# A minibinder at the surface of a RelE/ParE toxin

The starting design is an 87-residue helical minibinder modelled against a RelE/ParE family toxin from a type II toxin-antitoxin system of Pseudomonadota. Every structure here is predicted, and every statement about binding is inferred from those structures rather than measured.

Target sequence: MGTKPEVTRRLLVSESAEEDLRSISRYIATESDRATADAIRTGIISHCRRLADLPGTLGTERAELSPGLRSTPHKNYVMYFRYSGDRVEIVNVLDAHRDVAAHFSPQDDNG

Starting design: SEADEARKKRILDSLNRNLLYLAIALGDPPESKALAGKLFRALEAFRERVVEEGLTAEEVKREAAEFLREAKKQVKEFLEEMRKAAQ

Predicted starting complex, target first:
């Protein structure tokens, strides 16, 4: 007996993911402008809502990082999220280009 | 206290976020996933120890910083080894 999701799942954004989004917005507004920051934030949120709206389970399983964790790329970002009953929780949103480079900066010390 | 517990949670969430950045850098090869998994199991053990030993927020901050420094070193050394093996 197959069971279809009856309605879209509820989208929850964790406190940590909210901090990620604020960091991304501040960075882009500083490096470019507010309109660009808003457009990028809107695009990220739109992608997160599609995770909640589409049936089934999306993204790549990342159980090695945490039970139930999944990830999906969007432009320069990686979204980490979980499905939980009628919810999708966004755990983190990371800037794959900017923030990864910052973690491996011993060469940047000599600039 | 509630403020102390919130501070510890923020520190651990930040450490977790930093390890996710390292997982992105490691990529998807099986050896890279194995190292990422090892780091995250160590983080899980650290979270358990924070509770079991009743670490203060200051102790958690200090030990999380050391954890991250060591994790970055391991990832850097791993990526260098993979680069050499590809030559």
């Amino acid at each position: 007996m197959g069971t279809k999701p009856e309605v879209t799942r509820r989208l929850l954004v964790s406190e940590s993911a909210e901090e990620d989004l604020r960091s991304i917005s501040r960075y882009i507004a500083t490096e470019s402008d507010r309109a660009t920051a808003d457009a990028i934030r809107t695009g990220i949120i739109s992608h997160c809502r599609r995770l909640a709206d589409l049936p089934g389970t999306l993204g790549t399983e990342r159980a090695e990082l945490s039970p139930g964790l999944r990830s999906t790329p969007h432009k320069n970002y990686v979204m980490y999220f979980r499905y939980s009953g009628d919810r999708v929780e966004i755990v983190n949103v990371l800037d794959a280009h900017r923030d990864v480079a910052a973690h491996f900066s011993p060469q940047d010390d000599n600039g | 206290s509630e403020a102390d517990e919130a501070r510890k949670k923020r520190i651990l969430d930040s450490l977790n976020r930093n390890l996710l950045y390292l997982a992105i850098a490691l990529g998807d090869p099986p050896e890279s996933k194995a190292l990422a998994g090892k780091l995250f199991r160590a983080l899980e053990a650290f979270r358990e120890r924070v509770v079991e030993e009743g670490l203060t927020a200051e102790e958690v901050k200090r030990e999380a910083a050391e954890f991250l420094r060591e994790a970055k070193k391991q990832v850097k050394e791993f990526l260098e080894e993979m680069r050499k093996a590809a030559q």

The binder's helix 1 lays Leu20, Tyr21 and Ile24 across the target's strands, around Tyr80 and Leu94, while its Arg17 pairs with target Glu19 and Asp20. Helix 2 meets target Leu65, and helix 3 rests against target His103 and Phe104. Each variant is built from the current lead, the best design so far, and compared with it. All substitutions are in the binder.

## Helix 1 and its neighbours

The first variant changes tyrosine 21 to arginine, leucine 22 to valine and alanine 23 to isoleucine. Tyr21 contacts target Leu94, Asp99 and His103, Leu22 meets target His103 and Phe104, and Ala23 touches target Leu65. Our model suggests that these substitutions leave recognition about the same, so the lead stays. Arg21 forms a salt bridge with target Asp99, perhaps offsetting the packing that positions 21 and 22 give up.

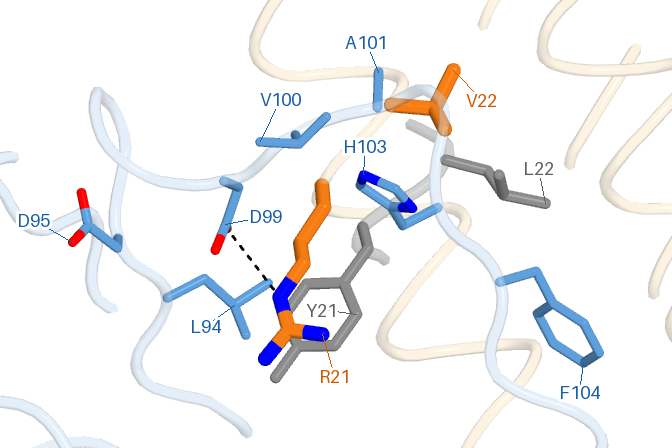
Tyrosine 21 to arginine and leucine 22 to valine near target Leu94, Asp99, His103 and Phe104, with old side chains gray, new ones orange and target residues blue. The close-ups each come from a single predicted structure, whose polar contacts are dashed; a bond that most other predictions lack is treated as absent in the text.

Next come aspartate 13 to arginine, phenylalanine 40 to aspartate and leucine 68 to arginine. Asp13 grazes target Ser16, Phe40 lies against target Leu65, and Leu68 has no lasting target contact. Introduced into the current lead, they produce a large predicted loss in binding, with no reliable pose. Replacing two hydrophobic residues with charges could disturb the interface or the fold.

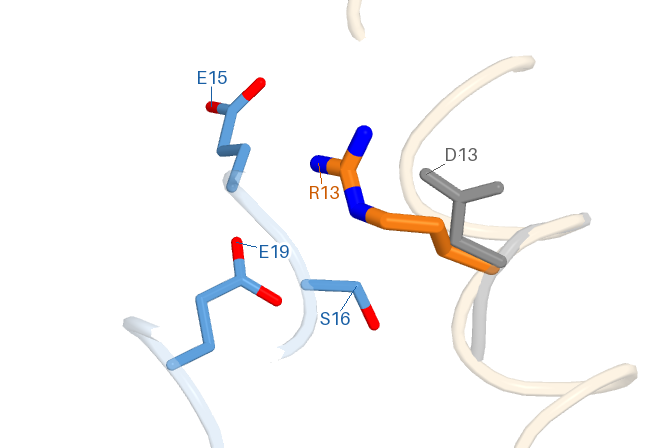
Aspartate 13 to arginine, overlaid on the earlier pose, near target Glu15, Ser16 and Glu19.

Isoleucine 24 to methionine alters a residue nestled among target Val78, Leu94 and Val100. After this substitution the predicted affinity is higher, and the variant becomes the lead. Met24 keeps those partners and also reaches target Ala96, while Tyr21 gains a hydrogen bond to the backbone of target Asp95. A longer, unbranched side chain probably fills this hydrophobic patch better.

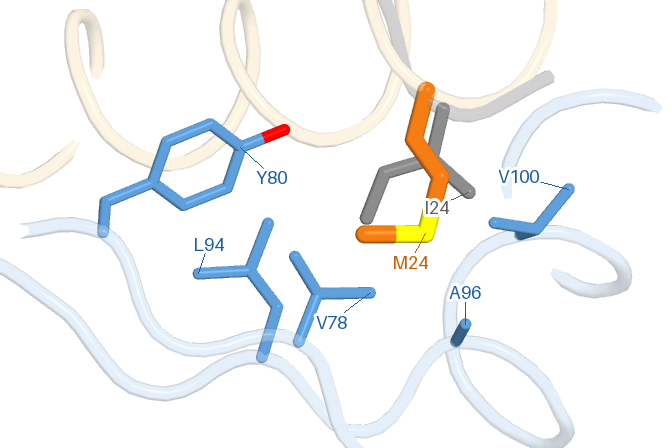
Isoleucine 24 to methionine among target Val78, Leu94, Ala96 and Val100.

## The rim near target Ser16

Serine 14 to arginine affects a position with no stable target contact. This substitution is expected to weaken the complex greatly, and it is dropped. Arg14 also finds no partner, while Leu20 loses target Leu94 and Tyr21 loses its bond to the target backbone. The contacts do not reveal why.

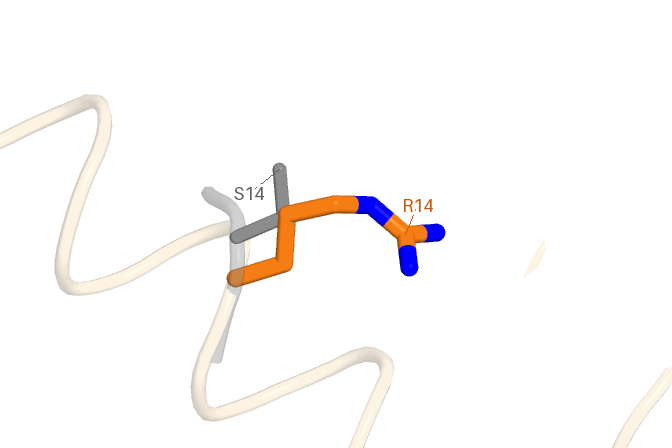
Serine 14 to arginine, with no target residue close enough to be drawn.

Another variant combines serine 14 to arginine with aspartate 13 to serine and aspartate 28 to asparagine. Of the old residues, only Asp28 reaches the target, brushing Arg62. Our model suggests that the combination enhances recognition, and all three are carried forward. Ser13 only grazes target Ser16, and Arg14 and Asn28 make no steady contact. Removing Asp13 might ease repulsion from the target's nearby acidic residues, but no variant isolates that effect. Evidently the effect of Arg14 depends on its context.

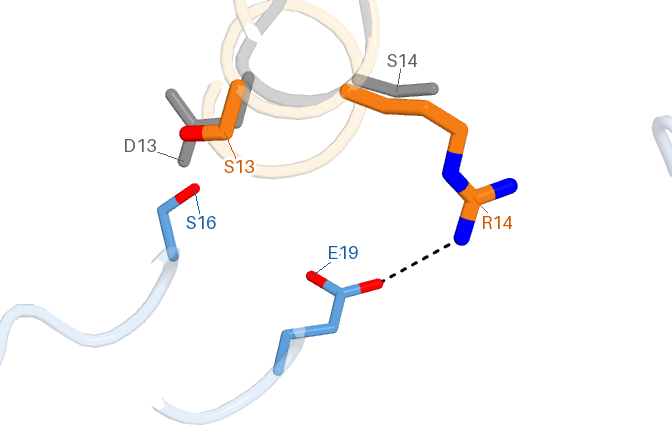
Serine 14 to arginine and aspartate 13 to serine, with target Ser16 and Glu19.

## The target's strands and Leu65

Leucine 20 to lysine is tried with lysine 33 to glutamine and alanine 36 to aspartate. These positions touch target Tyr80 and Asn92, Glu64, and (lightly) Leu65, respectively. In the current lead, the changes produce a large computed loss in binding, and no dependable pose emerges. Burying a lysine against the strands is a plausible cause, though the other substitutions may contribute.

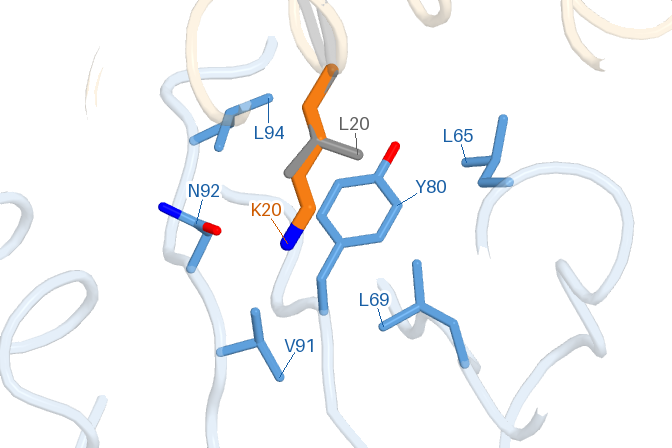
Leucine 20 to lysine, overlaid on the earlier pose, near target Tyr80, Asn92 and Leu94.

Leucine 20 to tyrosine changes the same contact with target Tyr80 and Asn92, this time alone. Afterwards the predicted affinity is much lower, and the model cannot place the binder with confidence. The rigid ring is probably too bulky for the site.

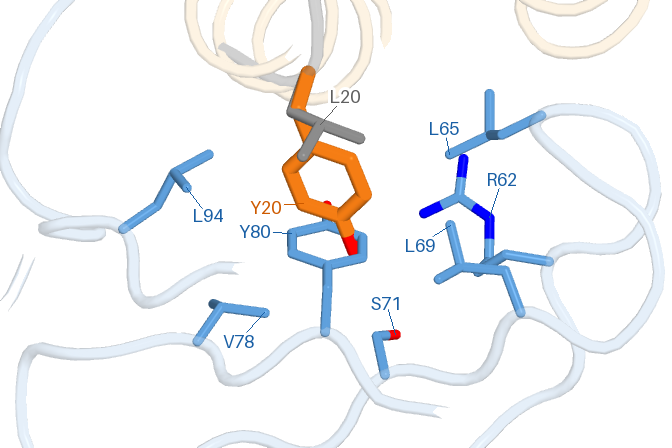
Leucine 20 to tyrosine, overlaid on the earlier pose, near target Leu65, Leu69 and Tyr80.

The next variant carries leucine 22 to methionine, alanine 23 to serine and phenylalanine 40 to methionine. Leu22 now touches target Val100, and the other two meet target Leu65. The trio is expected to leave the complex essentially unchanged and is not kept. Met22 contacts target Phe104, while Ser23 and Met40 stay against target Leu65. Roughly preserving size and the two hydrophobic side chains may explain the tolerance.

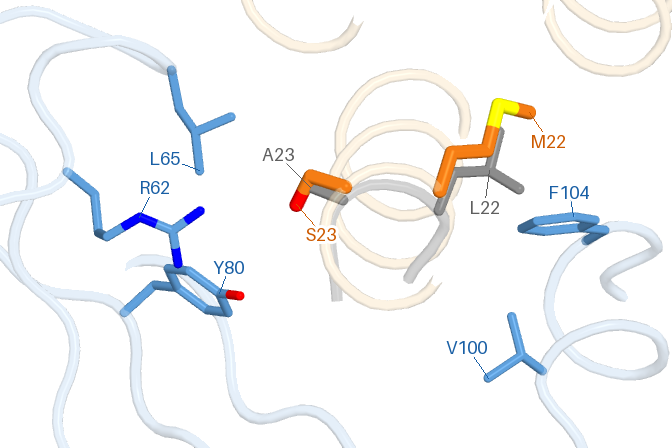
Alanine 23 to serine and leucine 22 to methionine, with target Leu65, Val100 and Phe104.

Phenylalanine 40 to aspartate, on its own, replaces the ring that rests on target Leu65. Our model suggests that it severely hinders recognition. Asp40 still touches that leucine, but a carboxylate is a poor partner for it and may also be repelled by target Glu64. This substitution could account for the loss in the earlier triple variant that contained it.

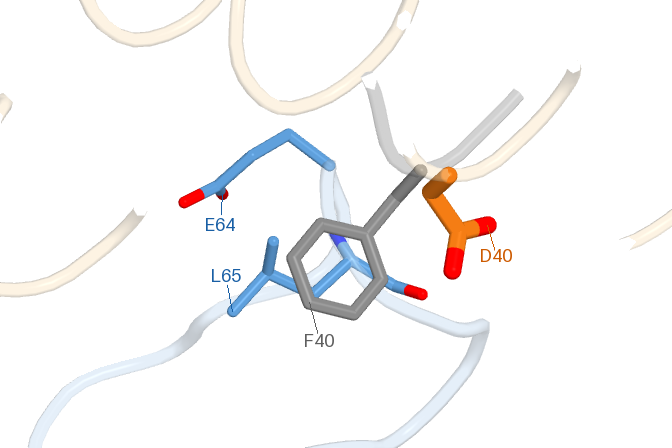
Phenylalanine 40 to aspartate beside target Glu64 and Leu65.

## Helix 2 and the loop before it

Proline 29 to serine accompanies lysine 33 to arginine and leucine 43 to arginine. Only Lys33 has a steady target partner, Glu64. Introduced together, they produce a predicted gain in binding and define a new lead. Arg33 forms a salt bridge with target Glu64 and a hydrogen bond to the backbone of target Glu61, despite lying near the positive target Arg62. Ser29 stays clear of the target, and Arg43 skims its Leu65. Arginine's ability to donate several hydrogen bonds makes position 33 the likeliest contributor, though it is not tested alone.

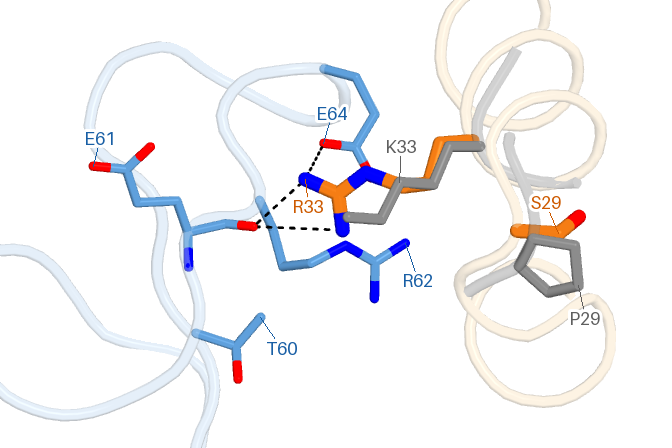
Lysine 33 to arginine and proline 29 to serine, with target Glu61, Arg62 and Glu64.

## The centre of the interface

Leucine 20 to valine shortens a side chain that now sits against target Tyr80, Asn92 and Leu94. After this change, the modelled affinity is far lower and the pose is unreliable. Valine is hydrophobic but probably too short to fill the space.

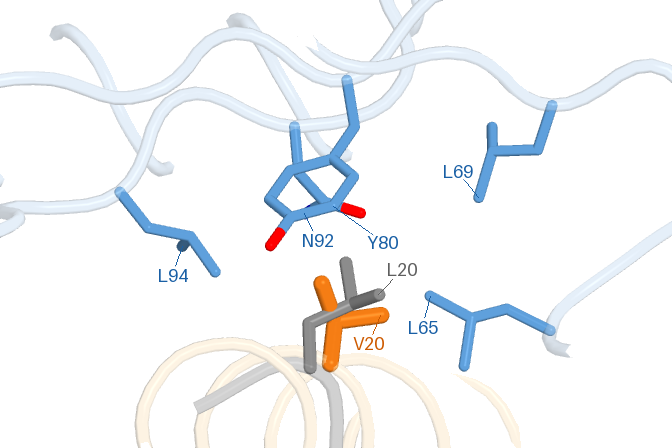
Leucine 20 to valine, overlaid with target Tyr80, Asn92 and Leu94.

Leucine 20 to histidine puts a polar ring against those same residues. It is expected to weaken the complex, though less drastically. His20 contacts target Leu69 and Tyr80 and hydrogen-bonds to target Asn92, but no longer meets target Leu94. The polar bonding apparently cannot replace leucine's hydrophobic fit.

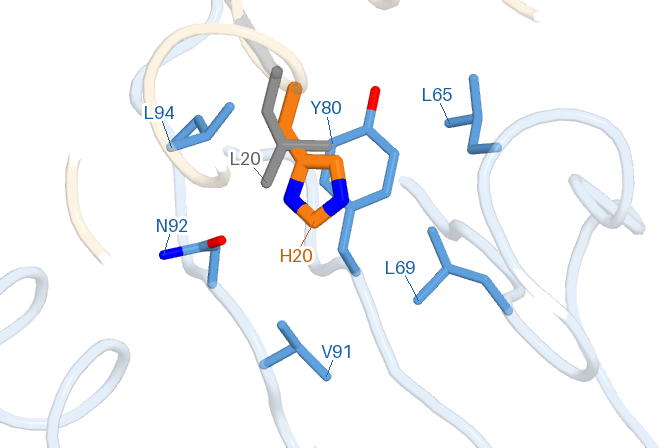
Leucine 20 to histidine among target Leu69, Tyr80, Asn92 and Leu94.

Tyrosine 21 to arginine returns, with arginine 33 to glutamine and alanine 36 to valine. Tyr21 contacts target Leu94, Asp95, Asp99 and His103, Arg33 engages target Glu61 and Glu64, and Ala36 grazes target Leu65. Our model suggests that this set strongly hinders recognition. Arg21 pairs with target Asp99 but loses Asp95 and His103, while Gln33 and Val36 make only glancing contacts. Since Arg21 was tolerated in an earlier combination, losing Arg33's bonds may matter more.

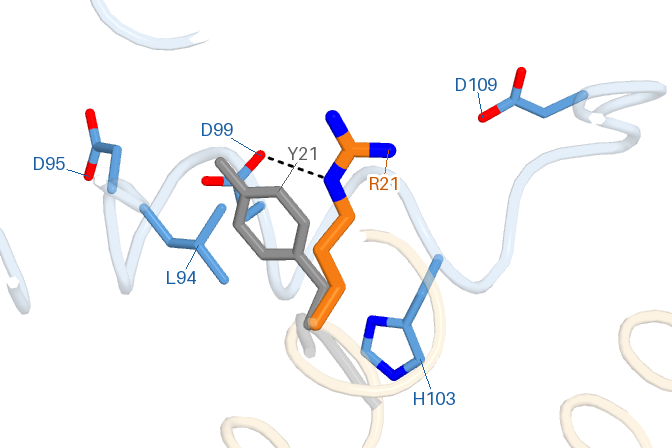
Tyrosine 21 to arginine near target Leu94, Asp95, Asp99 and His103.

Leucine 20 to glutamine is combined with alanine 25 to arginine and asparagine 28 to histidine. Leu20 sits on the target's strands, Ala25 touches target Phe104, and Asn28 now hydrogen-bonds to target Arg62. In the current lead, they produce a steep predicted loss in binding, without a trustworthy pose. A polar residue at position 20 is a likely cause, although crowding by Arg25 could contribute.

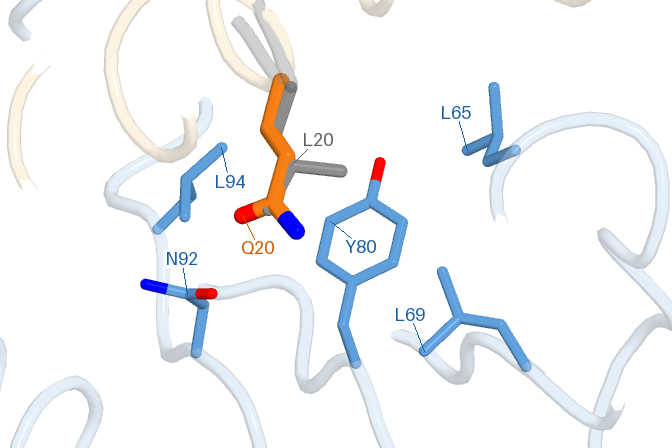
Leucine 20 to glutamine, overlaid on the earlier pose, near target Tyr80, Asn92 and Leu94.

## The edges of the interface

Arginine 69 to glutamine changes a helix 3 residue with no persistent target contact. Afterwards the predicted affinity is about the same, and the lead is retained. Gln69 also stays off the target, which probably explains the indifference.

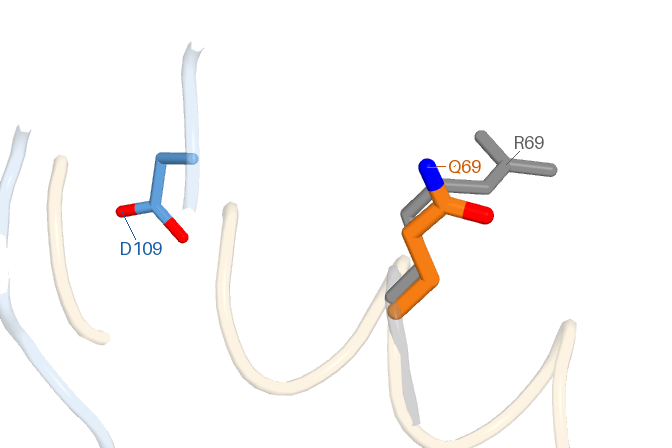
Arginine 69 to glutamine, with target Asp109.

Serine 13 to leucine replaces a residue that now hydrogen-bonds to target Ser16. It is expected to leave the complex about as strong, and is not adopted. Leu13 makes no steady contact, suggesting that this peripheral bond is worth little.

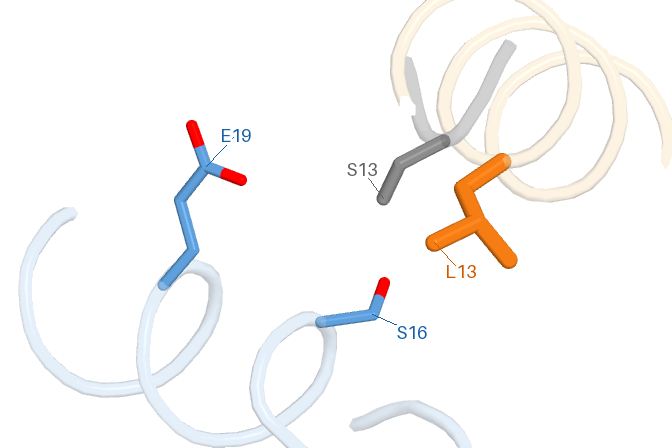
Serine 13 to leucine near target Ser16 and Glu19.

Arginine 17 to histidine comes with alanine 25 to isoleucine and arginine 33 to histidine. Arg17 forms salt bridges with target Glu19 and Asp20, Arg33 forms one with target Glu64, and Ala25 touches target Phe104. Our model suggests that these changes hinder recognition. Ile25 keeps its partner, His17 hydrogen-bonds to target Asp20, and His33 lies against target Arg62 and Glu64. The salt bridges are gone, probably because histidine is shorter and mostly uncharged.

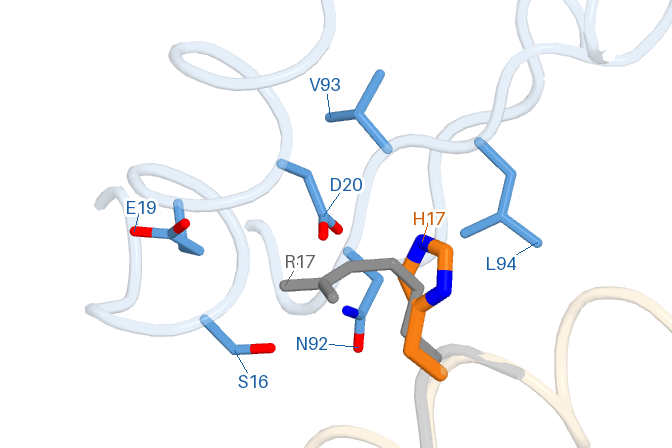
Arginine 17 to histidine near target Glu19, Asp20 and Leu94.

Alanine 36 to lysine lengthens a residue that just reaches target Leu65. Introduced into the current lead, it produces a predicted loss in binding. Lys36 gains a salt bridge with target Glu64, but Tyr21 loses its hold on target Asp99. The longer side chain may nudge the binder out of position.

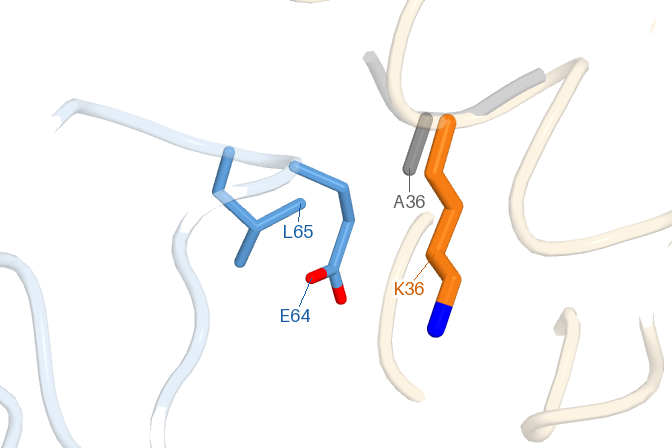
Alanine 36 to lysine beside target Glu64 and Leu65.

## What the target asks of a binder

The best design carries Ser13, Arg14, Met24, Asn28, Ser29, Arg33 and Arg43. It is predicted to bind far better than the start, with a confidently modelled interface.

Final design: SEADEARKKRILSRLNRNLLYLAMALGNSPESRALAGKLFRAREAFRERVVEEGLTAEEVKREAAEFLREAKKQVKEFLEEMRKAAQ

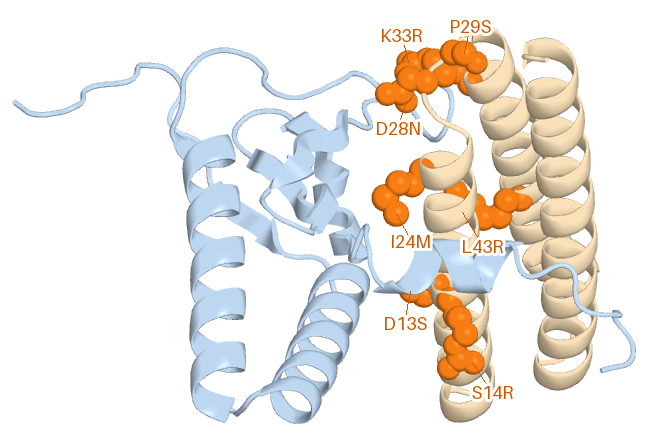
The final complex, with the target pale blue, the binder pale orange and side chains that differ from the start as orange spheres.

The predictions favor a closely fitted hydrophobic centre: leucine at binder position 20 against target Tyr80, Asn92 and Leu94, and methionine at 24 against target Val78, Leu94 and Ala96. Beside it, the binder's Tyr21 both packs and hydrogen-bonds, a hydrophobic residue at 40 covers target Leu65, and Leu22, Ala25, Val75 and Leu79 surround target Phe104. At the edges, they favor arginines at 17 and 33, facing target Glu19 and Asp20 on one side and Glu64 on the other.

They disfavor smaller, bulkier or polar replacements at 20, aspartate at 40, lysine at 36, and arginine at 14 without its accompanying substitutions. A new salt bridge or hydrogen bond is no guarantee of a predicted gain when it displaces existing contacts.